# Reshaping a nanobody against a bacterial aldehyde-activating protein

The target was a bacterial aldehyde-activating protein, possibly a single domain of it, and the binder was a nanobody.

Target sequence: METEAQKTRTGSCLCSGVQFEGRLKDNHVEACHCSMCRKWSAGPVIATPLDFDSVKFKSDSSLAWYKSSEWAERGFCSQCGSNLFYRLQDPEAKLLICMVGALDDDSDLHMERHICVDGKPDYYEFADDTPRLTSEELFAESS

Starting nanobody: DVQLQASGGGSVQAGGSLRLSCVASQNISGMPLIGWYRQVPGSQRERVALIVIGVIVYAGSVEGRFTISRDNAKNSIYLQMNNLKPEDSAVYYCRAAGPNSYWGQGTQVTVSS

Modelled complex:
């Protein structure tokens, strides 16, 4: 398998009040079906981690953060409502997750897995055959 | 209700090691936040080492010296503390949190110079 340095990608909200660039950790995305993500986005979120230290904002004038739990914040554009990021509140965690629909070019990304499927309702399914993990299974893998 | 029982504290000379254990009464492997905090009298509890949605985070003062781990089969969380300093003296509390938050009763660590 070839390994390549991840390219710098650009992204923005609908109104361009938030504009950013950064590298992904890899070309894989995952779908989260937990109830909090579904309430936030009116559906599952599809997201991937950014390389935290590579992230630069060209504009963040309308970037807002909502503290959605004791440990996490959700980033969105306060002007147009675009849901953009998920981060851990503790900056030493260096975790910034991008909603991949905000990227200008996501054509080379592919689904790796579905997480928190214990929160998924029955009215939709994804056609891919990648692994499906409950939240318990996901957190049991932490290391 | 989940009950957490912390143990393994004690007195040690500076440079020594201790291993803390926290045993849960029920399965906690699905909880998004587990880990250890500490508190000295008169201060607020502070984060020491956490596993948050699979990400391990250490306080800067303990990084490289402390190691958090877990054994899901035993419903247990551990903190290996090496190269202990007098500043590490505190009551150490384990925590597991999701929709609800649960705390252990604490275990005293005392490091003498």
């Amino acid at each position: 398998m070839e390994t390549e340095a991840q390219k710098t990608r650009t992204g923005s909200c609908l109104c361009s009040g938030v504009q950013f660039e950064g590298r992904l950790k890899d070309n894989h995305v995952e779908a989260c079906h937990c109830s909090m993500c579904r309430k936030w986005s009116a559906g599952p979120v599809i997201a991937t981690p950014l390389d935290f230290d590579s992230v630069k904002f060209k504009s963040d004038s309308s970037l807002a953060w909502y503290k959605s739990s004791e440990w996490a914040e959700r980033g969105f554009c306060s002007q147009c409502g675009s849901n953009l990021f998920y981060r851990l509140q503790d900056p030493e965690a260096k975790l910034l997750i991008c909603m991949v629909g905000a990227l200008d070019d996501d054509s080379d990304l592919h689904m790796e897995r579905h997480i928190c499927v214990d929160g998924k309702p029955d009215y939709y399914e994804f056609a891919d055959d990648t692994p499906r993990l409950t939240s318990e299974e996901l957190f049991a893998e932490s290391s | 209700d989940v009950q957490l029982q912390a143990s393994g504290g004690g007195s040690v000379q500076a440079g020594g090691s201790l291993r803390l254990s926290c045993v849960a009464s029920q399965n906690i492997s699905g909880m998004p936040l587990i880990g250890w905090y500490r508190q000295v009298p008169g201060s607020q509890r502070e984060r020491v080492a956490l596993i948050v949605i699979g990400v391990i985070v250490y306080a800067g003062s303990v990084e490289g010296r402390f190691t958090i781990s877990r054994d899901n089969a035993k419903n247990s969380i551990y903190l290996q503390m090496n190269n202990l300093k007098p500043e590490d003296s505190a009551v150490y509390y384990c925590r597991a949190a999701g929709p609800n938050s649960y705390w252990g009763q604490g275990t005293q660590v005392t490091v003498s110079s």

The site on the target included a loop carrying Glu70 and Trp71, a stretch from Tyr86 to Leu95, and the C-terminal helix and tail from Glu136 to Ser143. Residues are numbered sequentially along each chain, without an antibody numbering scheme. Every structure and effect on binding described here was computed by a structure prediction model, and none was measured.

In the starting complex, the nanobody's CDR1 lay against the target's Trp71, Glu136 and Phe139, while CDR2 covered Leu88 and its surroundings. The binder's Arg47 formed salt bridges with the target's Asp90 and Glu92, and its Arg95 with the target's Glu70. Each variant was built on the running best and compared with it.

## CDR2 and the C-terminal helix

G54N, in CDR2, was predicted to be advantageous. The binder's Gly54 had only grazed the target's Ser142, whereas Asn54 hydrogen-bonded to Glu141, its amide a natural partner for a carboxylate. Next door, the binder's Ile53 gave up the target's Tyr86 and Leu88 for Leu138, and framework Arg70 settled against the target's Ser143. The binder's Asn27 lost its hydrogen bond to Glu136, but a closer hold on the target's C-terminus apparently outweighed that. This variant became the running best.

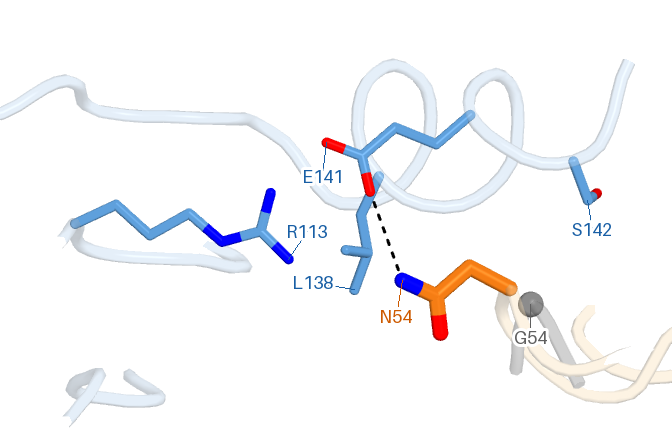
G54N beside the target's Arg113, Leu138, Glu141 and Ser142, with the old side chain in gray, the new one in orange and target residues in blue. In every panel, a dashed line is a polar contact in that particular model; the discussion ignores those that don't recur across predictions.

The neighboring mutation I53M was predicted to be damaging. Ile53 had rested on the target's Leu138 and Phe139; the longer methionine kept Phe139 but left Leu138 for Trp71 and Leu88. Hydrogen bonds formed elsewhere, yet the binder's Asn54 traded Glu141 for the backbone of Leu138, and packing on the target's Glu92 and Ser143 was lost. Isoleucine's shape may have held the loop better against the helix, and it stayed.

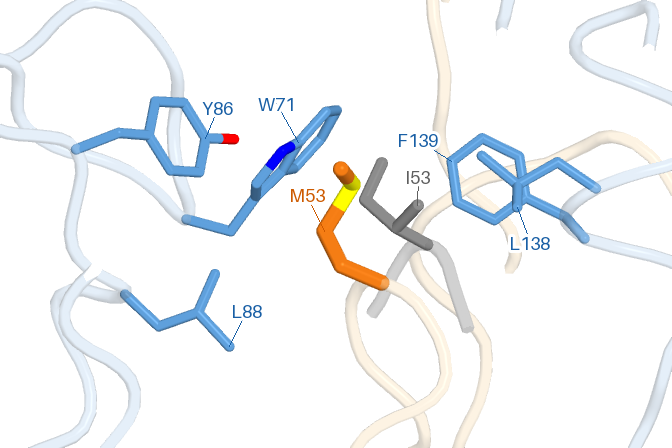
I53M among the target's Trp71, Tyr86, Leu88, Leu138 and Phe139.

## Around Trp71 and Leu88

Together, L33D, Y58R and A97F were predicted to be severely damaging. The model could no longer place the nanobody with confidence, so there were no new contacts to read. The binder's Leu33 had lain against the target's Trp71, while Ala97 had brushed that ring and Tyr58 had brushed Glu92. Aspartate seems a poor partner for an aromatic face near the acidic Glu70, but any of the mutations could have been responsible.

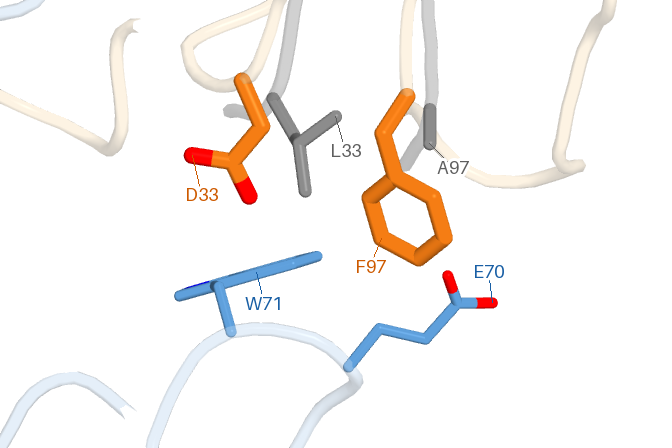
L33D and A97F, laid onto the earlier design's pose, near the target's Glu70 and Trp71.

For P32A with V55S, the predicted effect was damaging. Alanine at binder position 32 still met the target's Trp71 and Phe139, as proline had. Ser55, however, only skimmed Leu88 and Leu95, where valine had sat firmly on Leu88. Lost nonpolar contact is the visible explanation, although removing proline could also have loosened CDR1. Neither mutation was kept.

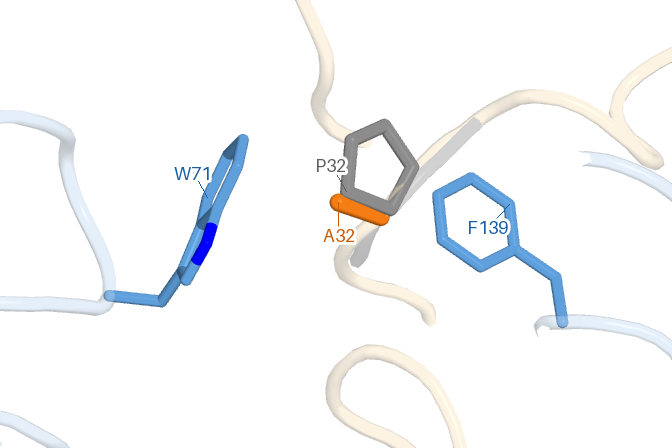
P32A next to the target's Trp71 and Phe139.

A variant combining I53L, I56Y and Y58D was predicted to be damaging. Leu53 contacted the target's Tyr86, Leu88 and Phe139 but let go of Leu138, and the binder's Asn54 again exchanged Glu141 for the Leu138 backbone. Tyr56 and Asp58 stayed peripheral, near the target's Ser143 and Glu92 respectively. The resemblance to I53M suggests position 53 as the cause, though this variant did not isolate it.

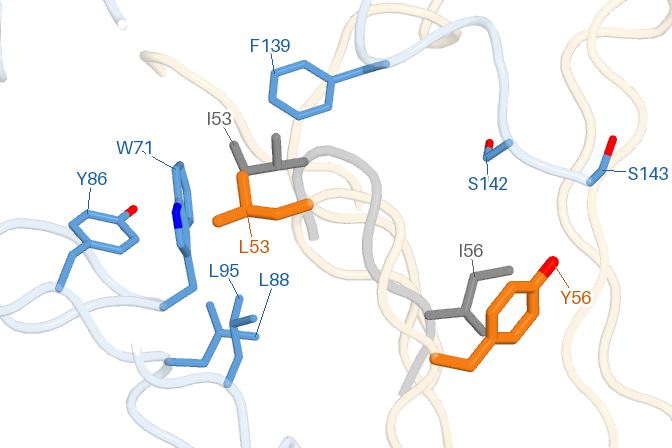
I53L and I56Y with the target's Trp71, Tyr86, Leu88, Leu95, Phe139, Ser142 and Ser143.

## Facing Glu136 to Ser142

The combination of S29Y, I51F and N54Y was predicted to be highly damaging, and it yielded no reliable binding pose. The binder's Ser29 had been at the fringe of the target's Glu136 and Phe139, and Ile51 at the fringe of Ser142. Aromatic rings may have crowded these edges, and the Asn54 amide that bonded to Glu141 was gone. The running best stood.

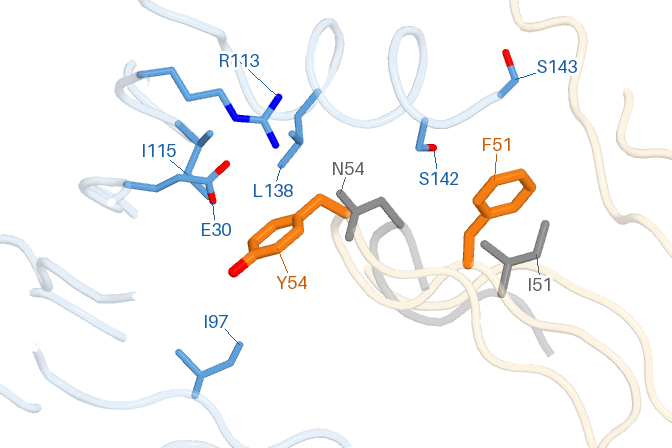
N54Y and I51F near the target's Glu30, Arg113, Ile115, Leu138, Ser142 and Ser143.

Pairing S29L with N54S was also predicted to be strongly damaging, with the nanobody's placement left uncertain. Serine is shorter than asparagine and may not have reached the target's Glu141. Leucine at binder position 29, meanwhile, added nonpolar bulk beside the target's charged Glu136. Either or both could explain the result.

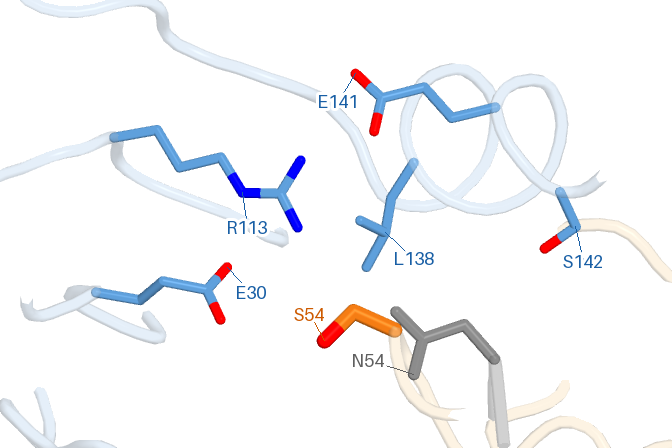
N54S with the target's Glu30, Arg113, Leu138, Glu141 and Ser142.

## Phe139 and the Glu70 loop

N27S, I51T, I53Y and R95V were jointly predicted to be severely damaging. No dependable complex emerged, leaving only the old contacts as clues. The binder's Asn27 and Ile51 had hardly engaged the target, but Ile53 had sat on Leu138 and Phe139, where tyrosine might not fit. Valine at binder position 95 could not maintain arginine's salt bridge with the target's Glu70.

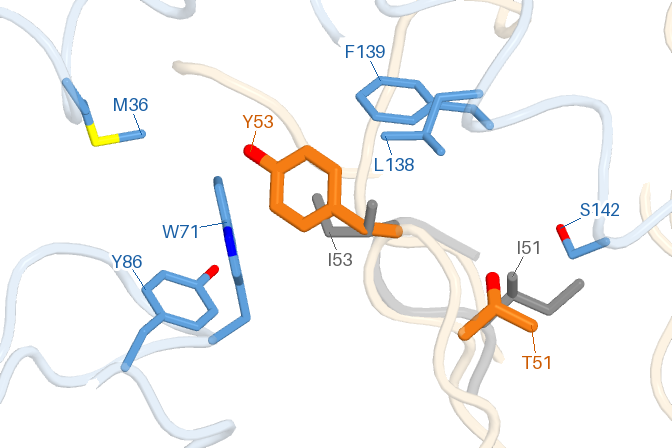
I53Y and I51T, laid onto the earlier design's pose, by the target's Met36, Trp71, Tyr86, Leu138, Phe139 and Ser142.

The prediction for P32W, Y58R, A59I and R95Y was heavily damaging as well, again without a trustworthy pose. Tryptophan may have been too large for the spot Pro32 occupied against the target's Trp71 and Phe139, and the binder's Arg95 once more lost its charge. Binder positions 58 and 59 had only brushed the target's Glu92, so their contacts said little. None of these mutations was carried forward.

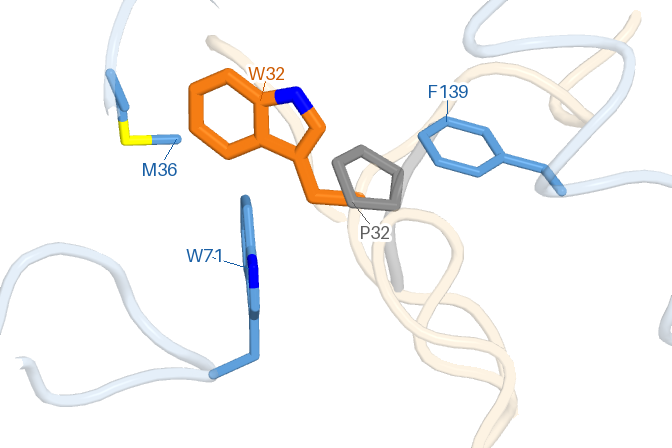
P32W, laid onto the earlier design's pose, beside the target's Met36, Trp71 and Phe139.

## The Asp90 to Ala93 turn

S29A, V57I and A97L were predicted to be advantageous as a set. Val57 had covered the target's Glu92 and Ala93, and the slightly larger isoleucine extended to Asp90. In CDR3, Leu97 lay against the target's Glu70 and Trp71, where alanine had scarcely reached Trp71. Ala29 remained marginal. The added packing plausibly outweighed two costs: the binder's Leu33 slipped off Trp71, and its Glu63 came near the target's like-charged Glu92. All three mutations entered the running best.

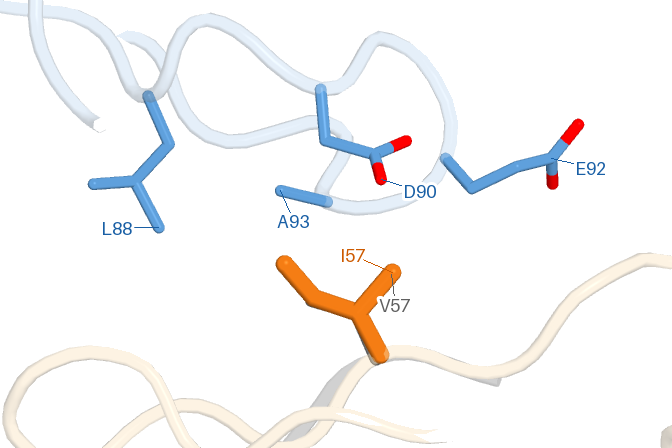
V57I against the target's Leu88, Asp90, Glu92 and Ala93.

Combining L50M, V55I, I57P and L97E was predicted to be very damaging, and the model settled on no convincing arrangement. Proline could have distorted the backbone where the binder's Ile57 met the turn, and Glu97 would have put a negative charge beside the target's Glu70. The binder's Val55 had rested on Leu88, while Leu50 had no consistent target contact; the effects of changing them could not be separated out.

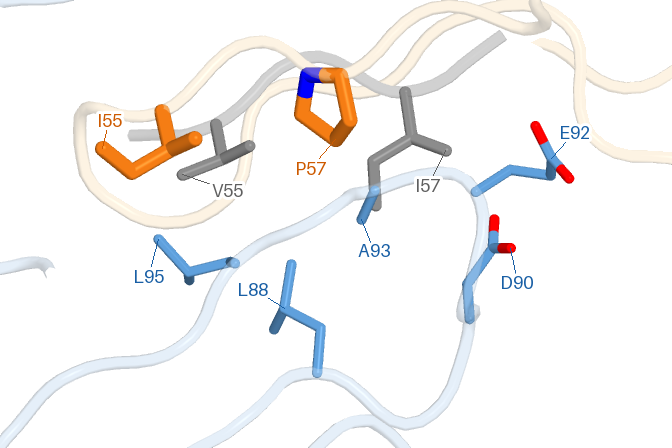
I57P and V55I by the target's Leu88, Asp90, Glu92, Ala93 and Leu95.

## CDR1 and the rim of the site

A29N, L33Y, I34V and I56L together were predicted to be advantageous. Asn29 lay against the target's Glu136, which alanine had only grazed. Tyr33 restored the contact with Trp71, a ring well suited to an aromatic partner, and Leu56 closed onto the target's Ser142. Position 34 stayed out of steady contact. The binder's Arg70 also gained packing on Phe139 and a backbone hydrogen bond with Ser143, and its Glu63 no longer crowded the target's Glu92. No single mutation could take the credit, and the whole set joined the running best.

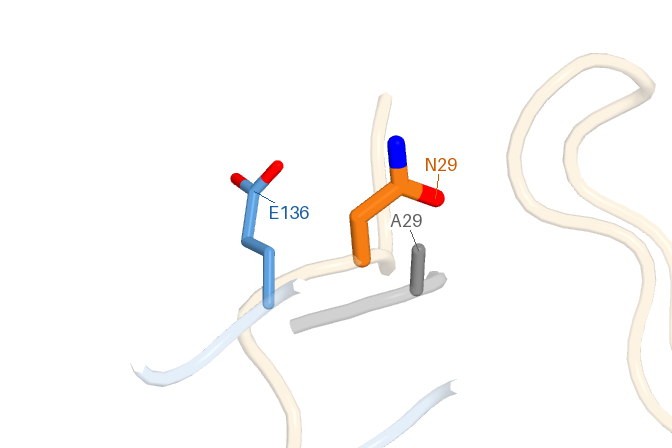
A29N alongside the target's Glu136.

G30T, I51P, I57V and G98R were predicted to be deeply damaging, leaving the binding mode unresolved. The binder's Gly30, Ile51 and Gly98 had made only glancing contacts, so the interface did not explain the loss. Replacing glycines and introducing proline may have strained the backbone. Val57 had been present in earlier well-placed designs and seems an unlikely sole cause.

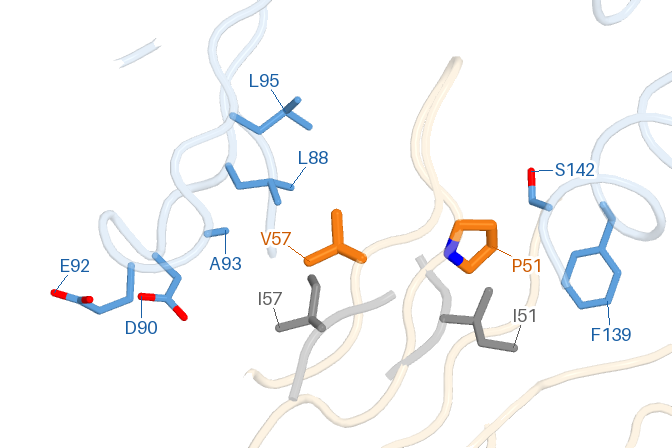
I57V and I51P near the target's Leu88, Asp90, Glu92, Ala93, Leu95, Phe139 and Ser142.

Another variant, M31N, P32I, I53V and L97I, was predicted to be severely damaging and could not be confidently positioned. The binder's Met31 had just brushed the target's Phe139, but Pro32, Ile53 and Leu97 had between them covered Glu70, Trp71, Leu138 and Phe139. Their replacements were all hydrophobic, which suggests that shape mattered as well as chemistry. The running best was unchanged.

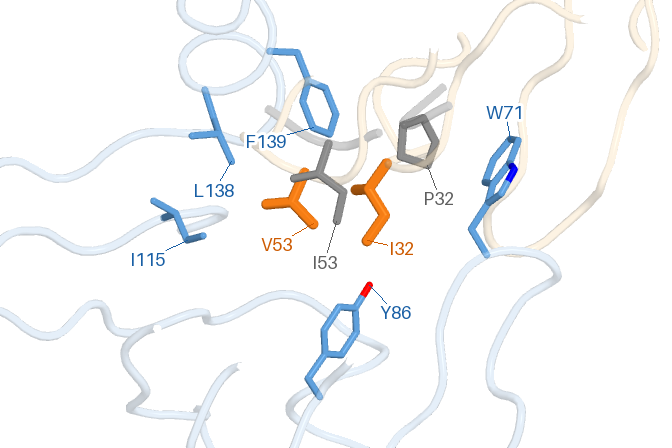
I53V and P32I among the target's Trp71, Tyr86, Ile115, Leu138 and Phe139.

## CDR2 over Leu88

V55T with Y58F was predicted to be advantageous. Threonine, branched like valine, preserved the packing on the target's Leu88 that serine had lost. Phe58, like tyrosine before it, only skimmed Glu92. The binder's Asn54 gained a backbone hydrogen bond with the target's Ser142, perhaps through a small adjustment of the loop, though the mutated residues' own contacts did not explain the improvement. Both mutations were kept.

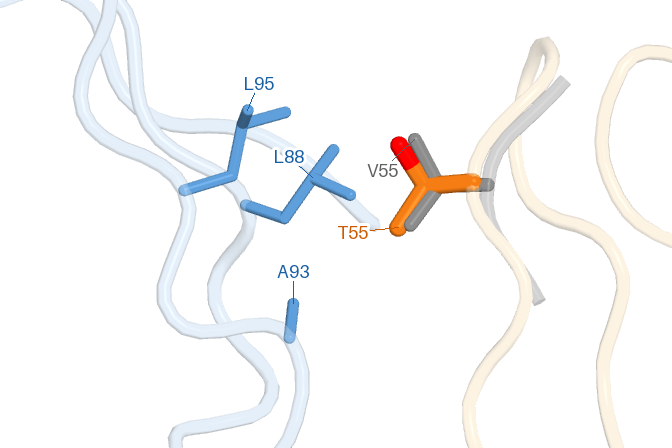
V55T with the target's Leu88, Ala93 and Leu95.

## What the target asks of a binder

That variant was the best overall, with a confidently modelled interface and a predicted large improvement over the start. It carried S29N, L33Y, I34V, G54N, V55T, I56L, V57I, Y58F and A97L.

Final nanobody: DVQLQASGGGSVQAGGSLRLSCVASQNINGMPYVGWYRQVPGSQRERVALIVINTLIFAGSVEGRFTISRDNAKNSIYLQMNNLKPEDSAVYYCRALGPNSYWGQGTQVTVSS

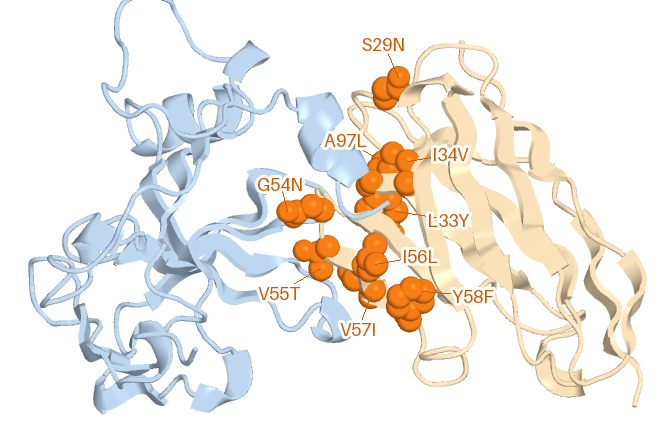
The final complex, with the target in pale blue, the binder in pale orange and side chains that differ from the start as orange spheres.

The predictions favored a close hold on the target's C-terminus, with isoleucine at binder position 53 on Leu138 and Phe139, and asparagine at 54 bonding to Glu141. These preferences had the most direct support, since both positions were mutated alone. The binder's Asn29, Leu56 and Arg70 extended that hold from the target's Glu136 to Ser143.

The target's Trp71 was best served by a nonpolar and aromatic surround of the binder's Pro32, Tyr33, Val52 and Leu97. A compact branched side chain at binder position 55 suited Leu88, while the binder's Ile57 and positively charged Arg47 suited the acidic Asp90 to Ala93 turn.

The predictions argued against replacing the binder's Ile53 or Asn54. More tentatively, because these mutations came in groups, they disfavored acidic side chains near the target's Glu70 and Trp71, bulk at binder position 32, serine at 55, new prolines in CDR2 and removal of the binder's Arg95.